The binder covers a patch of a DUF3263 domain-containing protein from Mycobacteriales where a glycine-rich loop lies beside helices bearing arginines and hydrophobic side chains. The binder is a nanobody, numbered sequentially along its chain rather than by an antibody convention.

Target sequence: MDTHAGSKLDEMVDFEAKWYRLGGGPSDEIHDRFGMSDRTFFTELNDLMSDGAKFGEIAPEELAVMRAVIRRRLWLAR

Starting nanobody: QVQLQESGGGLVQAGGSLRLSCAASGNTGGIEAMGWYRQAPGKEREFVASIYWDGITFYADSVKGRFTISRDNAKNTVYLQMNSLKPEDTAVYYCAVHKLEGWSSGSFKAYWGQGTQVTVSS

The two are predicted to dock like this:
Amino acid sequence: MDTHAGSKLDEMVDFEAKWYRLGGGPSDEIHDRFGMSDRTFFTELNDLMSDGAKFGEIAPEELAVMRAVIRRRLWLAR
Amino acid sequence: QVQLQESGGGLVQAGGSLRLSCAASGNTGGIEAMGWYRQAPGKEREFVASIYWDGITFYADSVKGRFTISRDNAKNTVYLQMNSLKPEDTAVYYCAVHKLEGWSSGSFKAYWGQGTQVTVSS
């Protein structure tokens, strides 16, 4: 398991936690900061949300909103 | 391109009220959400409030119950009514817009205003 990839995922979570209430991270900032397309970025966050542990700072009701935003962004990125 | 015009900031006594406005102009199609962030000296910019195209709103815990966000869709304008202001609310308030730029790619872009100063004296 690449520990560098796990650290990058923590940064992705922190970034999106600042943005989900305004519709999720802007596409150009996602690309500039993480080198990712929207599709890749939100796919990884969606997969991570099934694990739950890395979102412990976000209240359960807010986490439901964040998940909905992530899934909507994935749908739009297809 | 979207241009944002903020207004309504100023100096007010603690317990007072202010109403911020932010009008979006230019290519305003595809706006998904509008909202407000604020930045106090020496601190990071923080979320204040947002409103989605369908009317759903969000508030930071620190302003919940005191601030109200609303929107006039016909004018592409968002308002932030700030009541029961505290010295801790002192900051530059930035309007933000989140816009879908390309429907086929799903590309989203944030636009920011220049900011308006709110100063709450004790």

The target's loop runs from Y20 to P26, between W19 and S27, and the helical part of the patch includes V65, V69, R72, R73 and L76. All structures and outcomes here come from computation, not measurement. Each mutant is made from the working design, the best so far, and compared with it.

## Y52F and F108Y

The nanobody's Y52, in CDR2, hydrogen-bonds to the backbone of target Y20 and G23 and rests against R21 and G23. Its F108, in CDR3, lies on target R73 and L76 and bonds through its backbone to S27. Would Y52F with F108Y be worth keeping?

Not especially; predicted binding barely changes. F52 loses the hydrogen bonds but lies against R21, L22 and G23, while Y108 keeps the old contacts and adds G23. The hydroxyl at 52 appears dispensable.

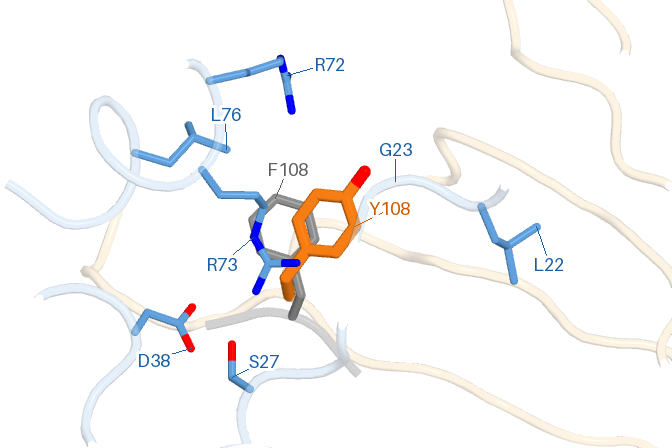
F108Y near target S27, R73 and L76, with the old side chain gray, the new one orange and the target's residues blue. Here and below, any dashes link polar atoms that lie close in one sampled model; only those that persist from model to model count as bonds in the text.

## A33L

A33, in CDR1, sits against the target's L22. Is the A33L mutant predicted to bind worse than the working design?

Yes, worse, and no reliable bound arrangement emerges. Leucine is also hydrophobic but considerably larger, so it probably crowds the space that L22 occupies.

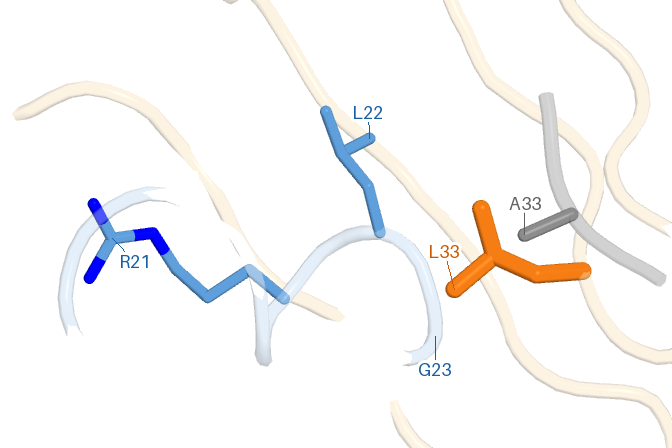
A33L beside target R21, L22 and G23.

## S50T and S105L

S50, in CDR2, hydrogen-bonds to the backbone of target R21, while S105, in CDR3, only grazes target L76 and A77. A colleague thinks S50T with S105L binds more poorly. Does the prediction agree?

It does, and the complex cannot be modelled with confidence. Threonine keeps a hydroxyl, but its extra methyl may fit badly so close to the target's backbone. S105L could also contribute.

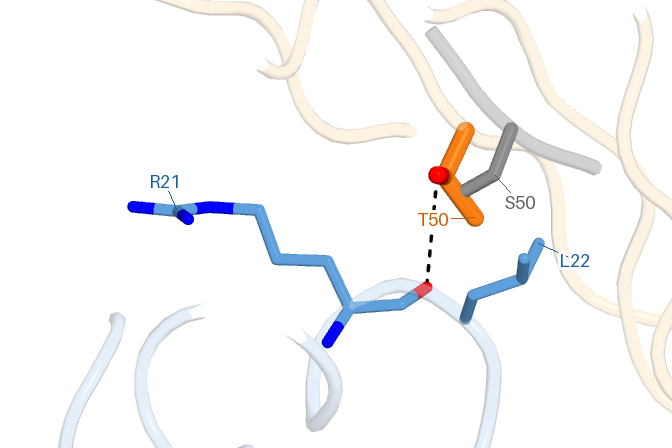
S50T beside target R21 and L22.

## G35P and G106N

G35, in CDR1, lightly touches target L22, and G106, in CDR3, brushes target S27, D38 and L76. Could G35P with G106N weaken the interaction?

Yes, it likely does, and the nanobody's placement becomes uncertain. Both glycines give way to residues that take more room and allow less backbone freedom, so either replacement could be responsible.

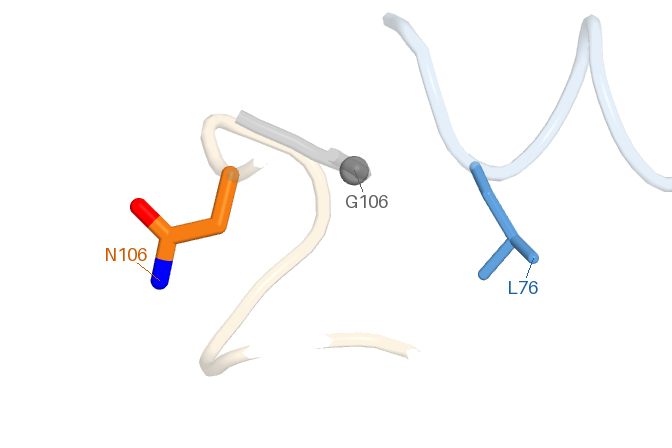
G106N near target L76, with the mutant laid onto the working design's pose.

## F58Y and F108W

F58, in CDR2, rests on target R21 and V65, and F108 covers R73 and L76 while its backbone bonds to S27. Tighter or looser binding after F58Y with F108W?

Neither, really, in the prediction. Y58 and W108 keep the same partners. Both sites seem to have room for a larger aromatic side chain without gaining from it.

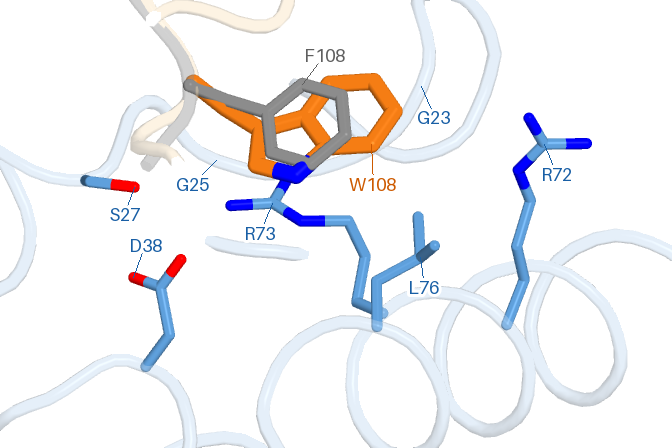
F108W near target S27, R73 and L76.

## S105Q

S105 sits at the fringe of the interface, just reaching target L76 and A77. If S105Q were adopted, would it help binding?

Not especially; computed binding stays about level. Q105 makes no lasting contact with the target and probably faces solvent, where a longer polar side chain costs little.

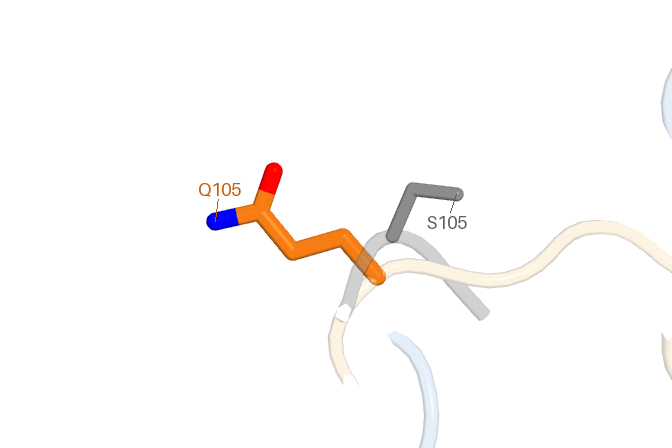
S105Q, with no target residue close enough to be drawn.

## G35R and S50F

G35 skims target L22, and S50 bonds to the backbone of neighboring R21. Does the mutant with G35R and S50F bind worse than the working design?

Yes, it is predicted to be far worse, with no dependable docked structure. Two large side chains replace small ones beside the same stretch of target loop, plausibly blocking its approach. Phenylalanine also lacks serine's hydroxyl.

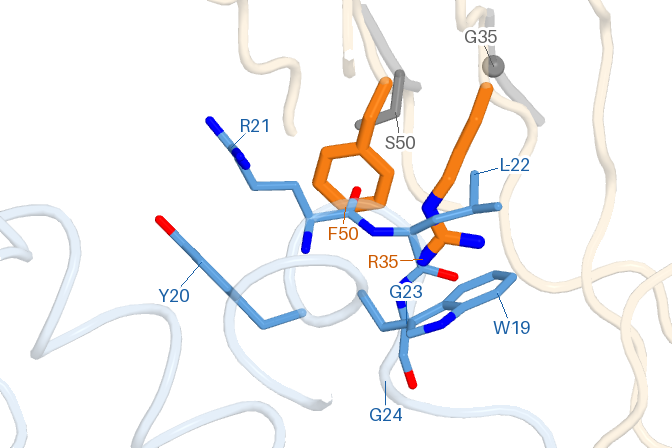
G35R and S50F by target R21 and L22, with the mutant laid onto the working design's pose.

## S50E and K109E

S50 holds the backbone of target R21, while K109, in CDR3, makes only slight contact with target P26 and D28. Is a colleague right to expect poorer binding from S50E with K109E?

Yes, modelled binding is far poorer, and no convincing complex forms. Glutamate might seem a match for arginine, but S50's partner is the backbone, where a longer, charged group may not fit. E109 could also repel D28.

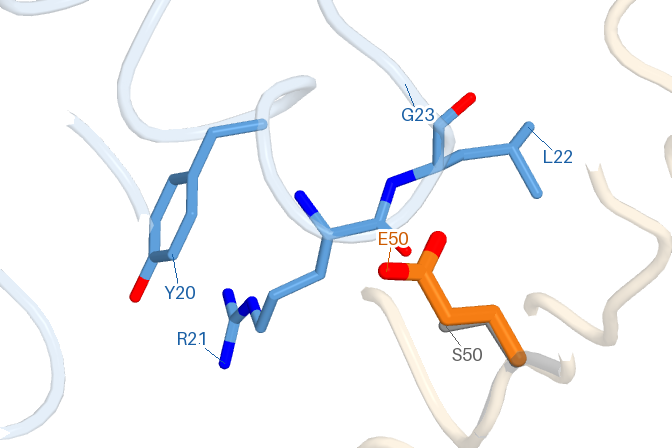
S50E by target R21, L22 and G23, with the mutant laid onto the working design's pose.

## Y52S and F58L

Y52 bonds to the backbone of target Y20 and G23 and leans on R21 and G23, while F58 covers R21 and V65. Could Y52S with F58L weaken the interaction?

Unlikely; it should stay similar. S52 has no stable contact with the target, whereas L58 still reaches R21 and V65. Neither aromatic ring seems essential, despite how much Y52 touches.

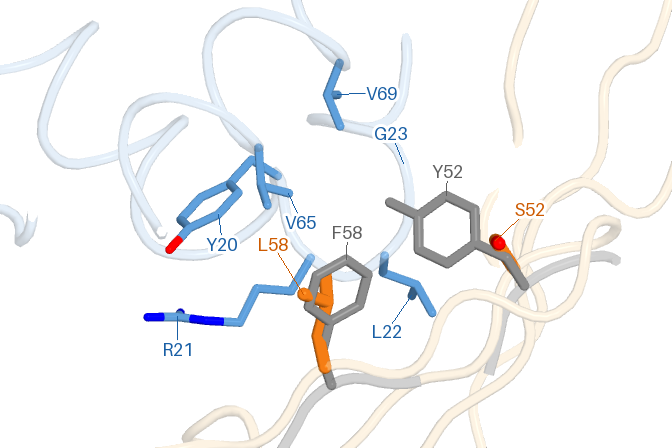
Y52S and F58L near target R21, G23 and V65.

## G35R and S105D

G35 barely reaches target L22, and S105 is similarly marginal at L76 and A77. Tighter or looser after G35R with S105D?

Far looser, by prediction, with the binding position left unresolved. Since position 105 accepts glutamine, suspicion falls mainly on arginine crowding L22, although aspartate's charge is not tested separately. A glycine with little contact may still matter for the space it leaves.

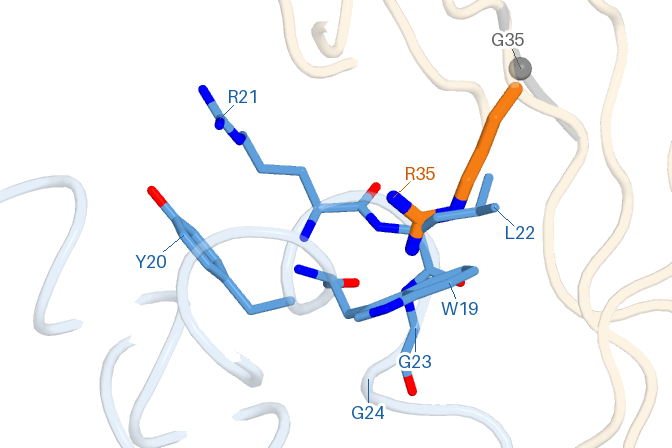
G35R by target W19, R21 and L22, with the mutant laid onto the working design's pose.

## S50E and A110K

S50 bonds to the backbone of target R21, and A110, in CDR3, nestles against target W19 and P26. Would S50E with A110K be worth adopting?

No, predicted binding declines steeply, and the model offers no trustworthy complex. S50E is common to this mutant and an earlier poor one, making it a suspect. Lysine, though, also brings length and charge to a nonpolar contact.

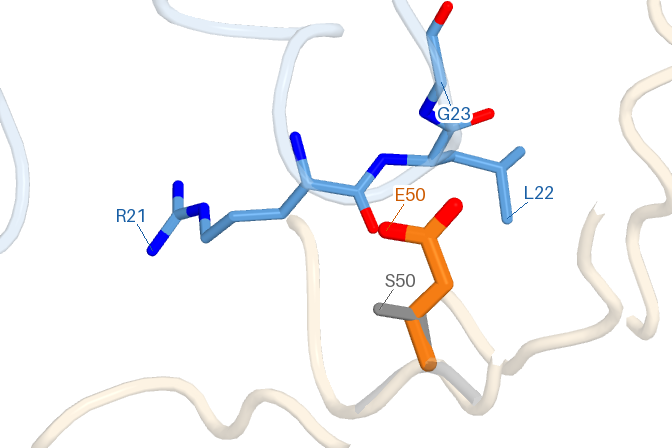
S50E near target R21, L22 and G23, with the mutant laid onto the working design's pose.

## E32M and S50R

E32, in CDR1, forms a salt bridge with target R72, and S50 bonds to the backbone of R21. Is the mutant with E32M and S50R a worse binder than the working design?

Yes, far worse in the calculation, which finds no secure placement. Methionine cannot make the salt bridge, and arginine puts bulk and positive charge near R21. Every mutant that loses S50 fares poorly, though each carries a second replacement.

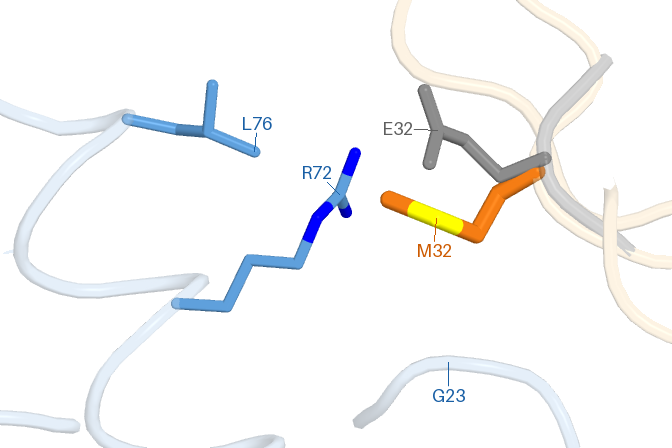
E32M near target R72 and L76, with the mutant laid onto the working design's pose.

## W53F and K109L

W53, in CDR2, has no persistent contact with the target, and K109 just brushes target P26 and D28. A colleague suspects that W53F with K109L binds more poorly. Is that so?

No, predicted binding is comparable. F53 also stays clear of the target, and L109 settles against D28. Any attraction between the lysine and D28 apparently counts for little.

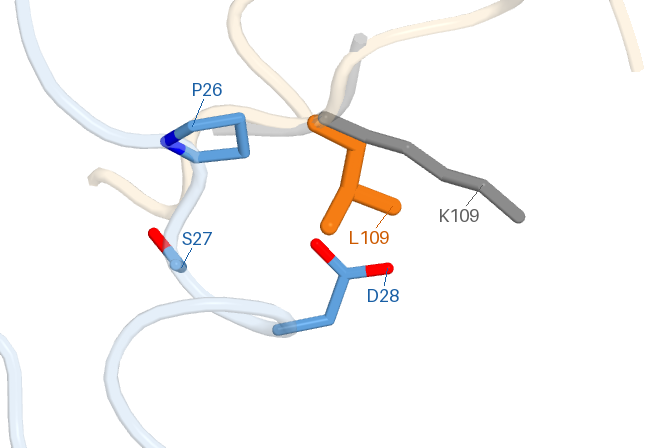
K109L beside target P26, S27 and D28.

## W53D and G106H

W53 makes no regular target contact, while G106 skims target S27, D38 and L76. Could W53D with G106H weaken the interaction?

Unlikely; it is expected to stay similar. D53 finds no steady partner, H106 grazes L76, and the nanobody's K64 gains a salt bridge with target E62. Position 106 seems not to need glycine, which shifts suspicion in the earlier double-glycine mutant toward G35P.

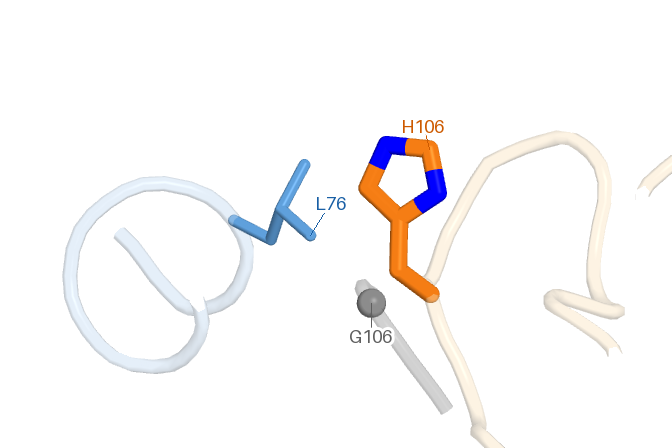
G106H near target L76.

## E32D and F58N

E32 pairs with target R72, and F58 lies across target R21 and V65. Tighter or looser after E32D with F58N?

Much tighter, as predicted, and this mutant becomes the working design. D32 keeps the salt bridge, while N58 touches R21 but not V65. The nanobody's Y52 loses its bond to G23, its A110 leaves P26, and its D61 comes near the like-charged target E62. These contacts do not explain the gain, and neither replacement can be credited alone.

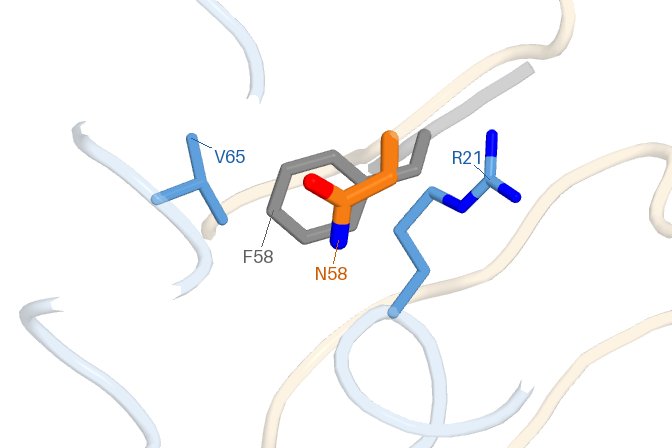
F58N beside target R21 and V65.

## S107K and F108L

S107, in CDR3, lightly touches target S27, while F108 bonds to S27 through its backbone and spans R73 and L76. Would S107K with F108L be worth keeping?

No, modelled binding declines. K107 rests on S27, and L108 keeps the backbone bonding and R73 but no longer reaches L76. An aromatic ring may be needed to span both helix residues, though the added lysine could share the blame.

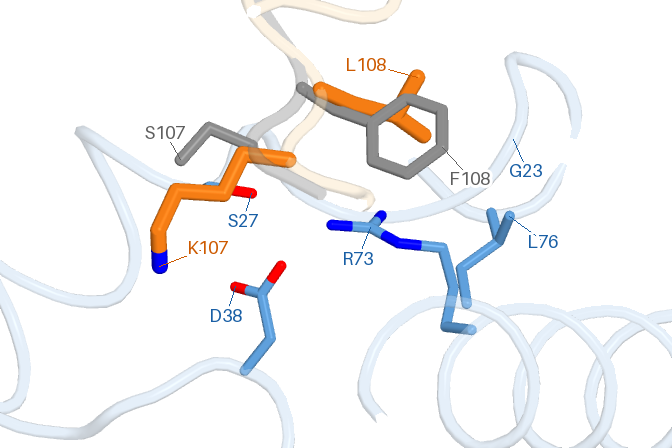
F108L and S107K near target S27, R73 and L76.

## N58M and F108D

N58 touches target R21, and F108 lies over R73 and L76 with its backbone bonded to S27. Does the mutant with N58M and F108D bind worse than the working design?

Yes, it is computed to be far worse. M58 reaches Y20, R21 and V65. D108 keeps the S27 bonding and forms a salt bridge with R73, but gives up L76 and sits near the target's negative D38. The nanobody's H98 also loses its bonds to the target loop. The new salt bridge probably cannot offset the missing ring and the repulsion, though losing N58 may matter too.

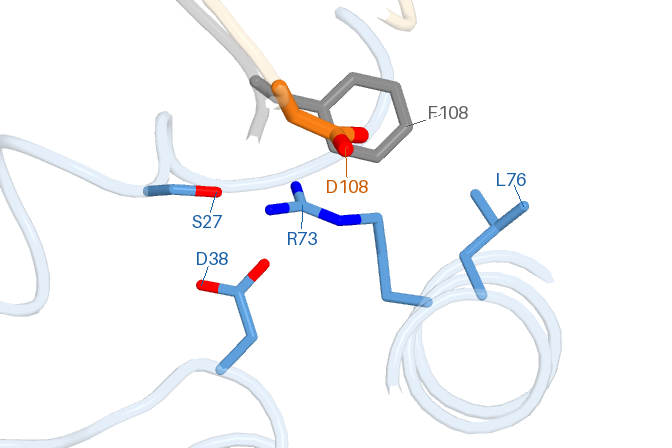
F108D among target S27, D38, R73 and L76.

## A110P

In the working design, A110 rests against target W19. Is a colleague right that A110P binds more poorly?

No, it is predicted to bind more strongly, and the replacement is carried forward. P110 touches both W19 and P26. The nanobody's W53 gains contact with R72 and its H98 with P26, although its Y37 loses a bond to K18 and its W112 leaves W19. Proline's nonpolar ring probably fits the two target rings well and may also stiffen CDR3.

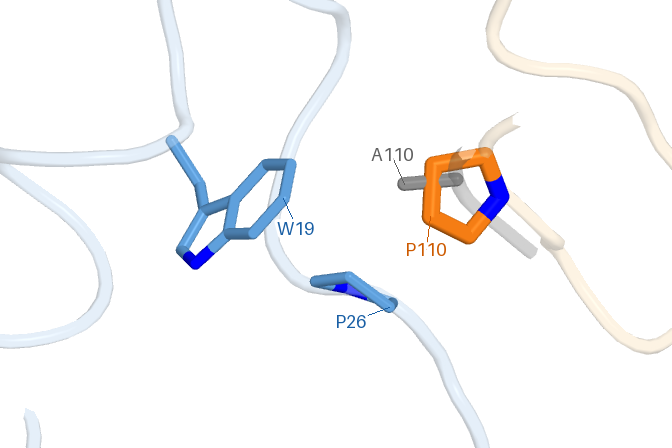
A110P beside target W19 and P26.

## D32E and H98M

D32 forms the salt bridge with target R72. H98, in CDR3, lies against target W19, L22 and P26 and hydrogen-bonds to the backbone of L22 and G24. Could D32E with H98M weaken the interaction?

Unlikely; it should strengthen it, and this mutant becomes the working design. E32, the starting residue, keeps the salt bridge, and M98 keeps the nonpolar contacts without the hydrogen bonds. Flexible methionine may suit this hydrophobic cluster better than histidine, though its effect is not separated from that of D32E.

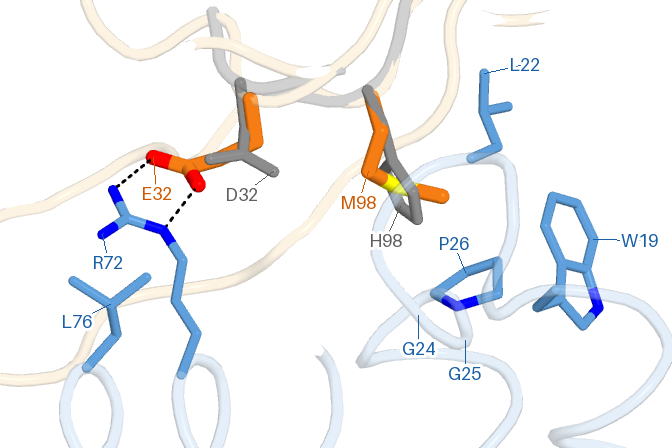
H98M and D32E near target W19, L22, P26 and R72.

## What the target favors

The best design overall carries F58N, H98M and A110P, with position 32 back at glutamate. Its interface is modelled with confidence, and its predicted binding is far better than that of the start.

Final nanobody: QVQLQESGGGLVQAGGSLRLSCAASGNTGGIEAMGWYRQAPGKEREFVASIYWDGITNYADSVKGRFTISRDNAKNTVYLQMNSLKPEDTAVYYCAVMKLEGWSSGSFKPYWGQGTQVTVSS

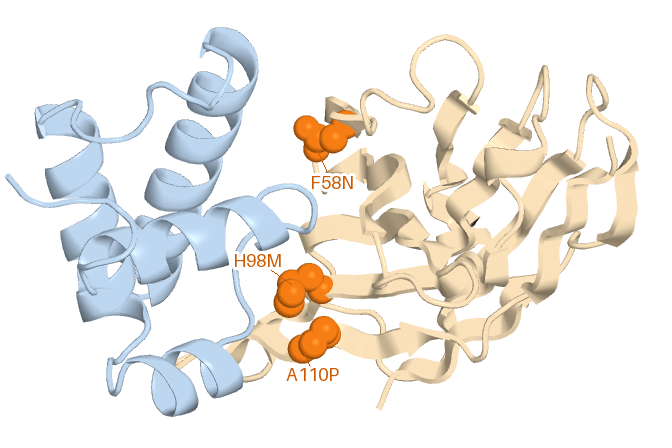
The whole final complex, with the target pale blue, the nanobody pale orange and the side chains that differ from the start as orange spheres.

The predictions favor nonpolar side chains around the target's W19, L22 and P26, namely proline at nanobody position 110 and probably methionine at 98. Close to target R21 and L22, they favor keeping the small A33, G35 and S50, although only position 33 is tested alone.

On the helical side, they favor an aromatic ring at nanobody position 108, spanning target R73 and L76, and an acidic residue at 32 to pair with R72. Asparagine at 58, against R21, remains in the best design after its partner replacement is reversed, which suggests it is useful. Nanobody positions 52, 53, 105, 106 and 109 each tolerate some change without evident benefit.

The changes to avoid, by these predictions, are added bulk or charge where the target's loop meets the nanobody's small residues, and loss of the ring at 108, especially to an acid near target D38. An extra hydrogen bond or salt bridge is, on its own, a poor guide to predicted binding here.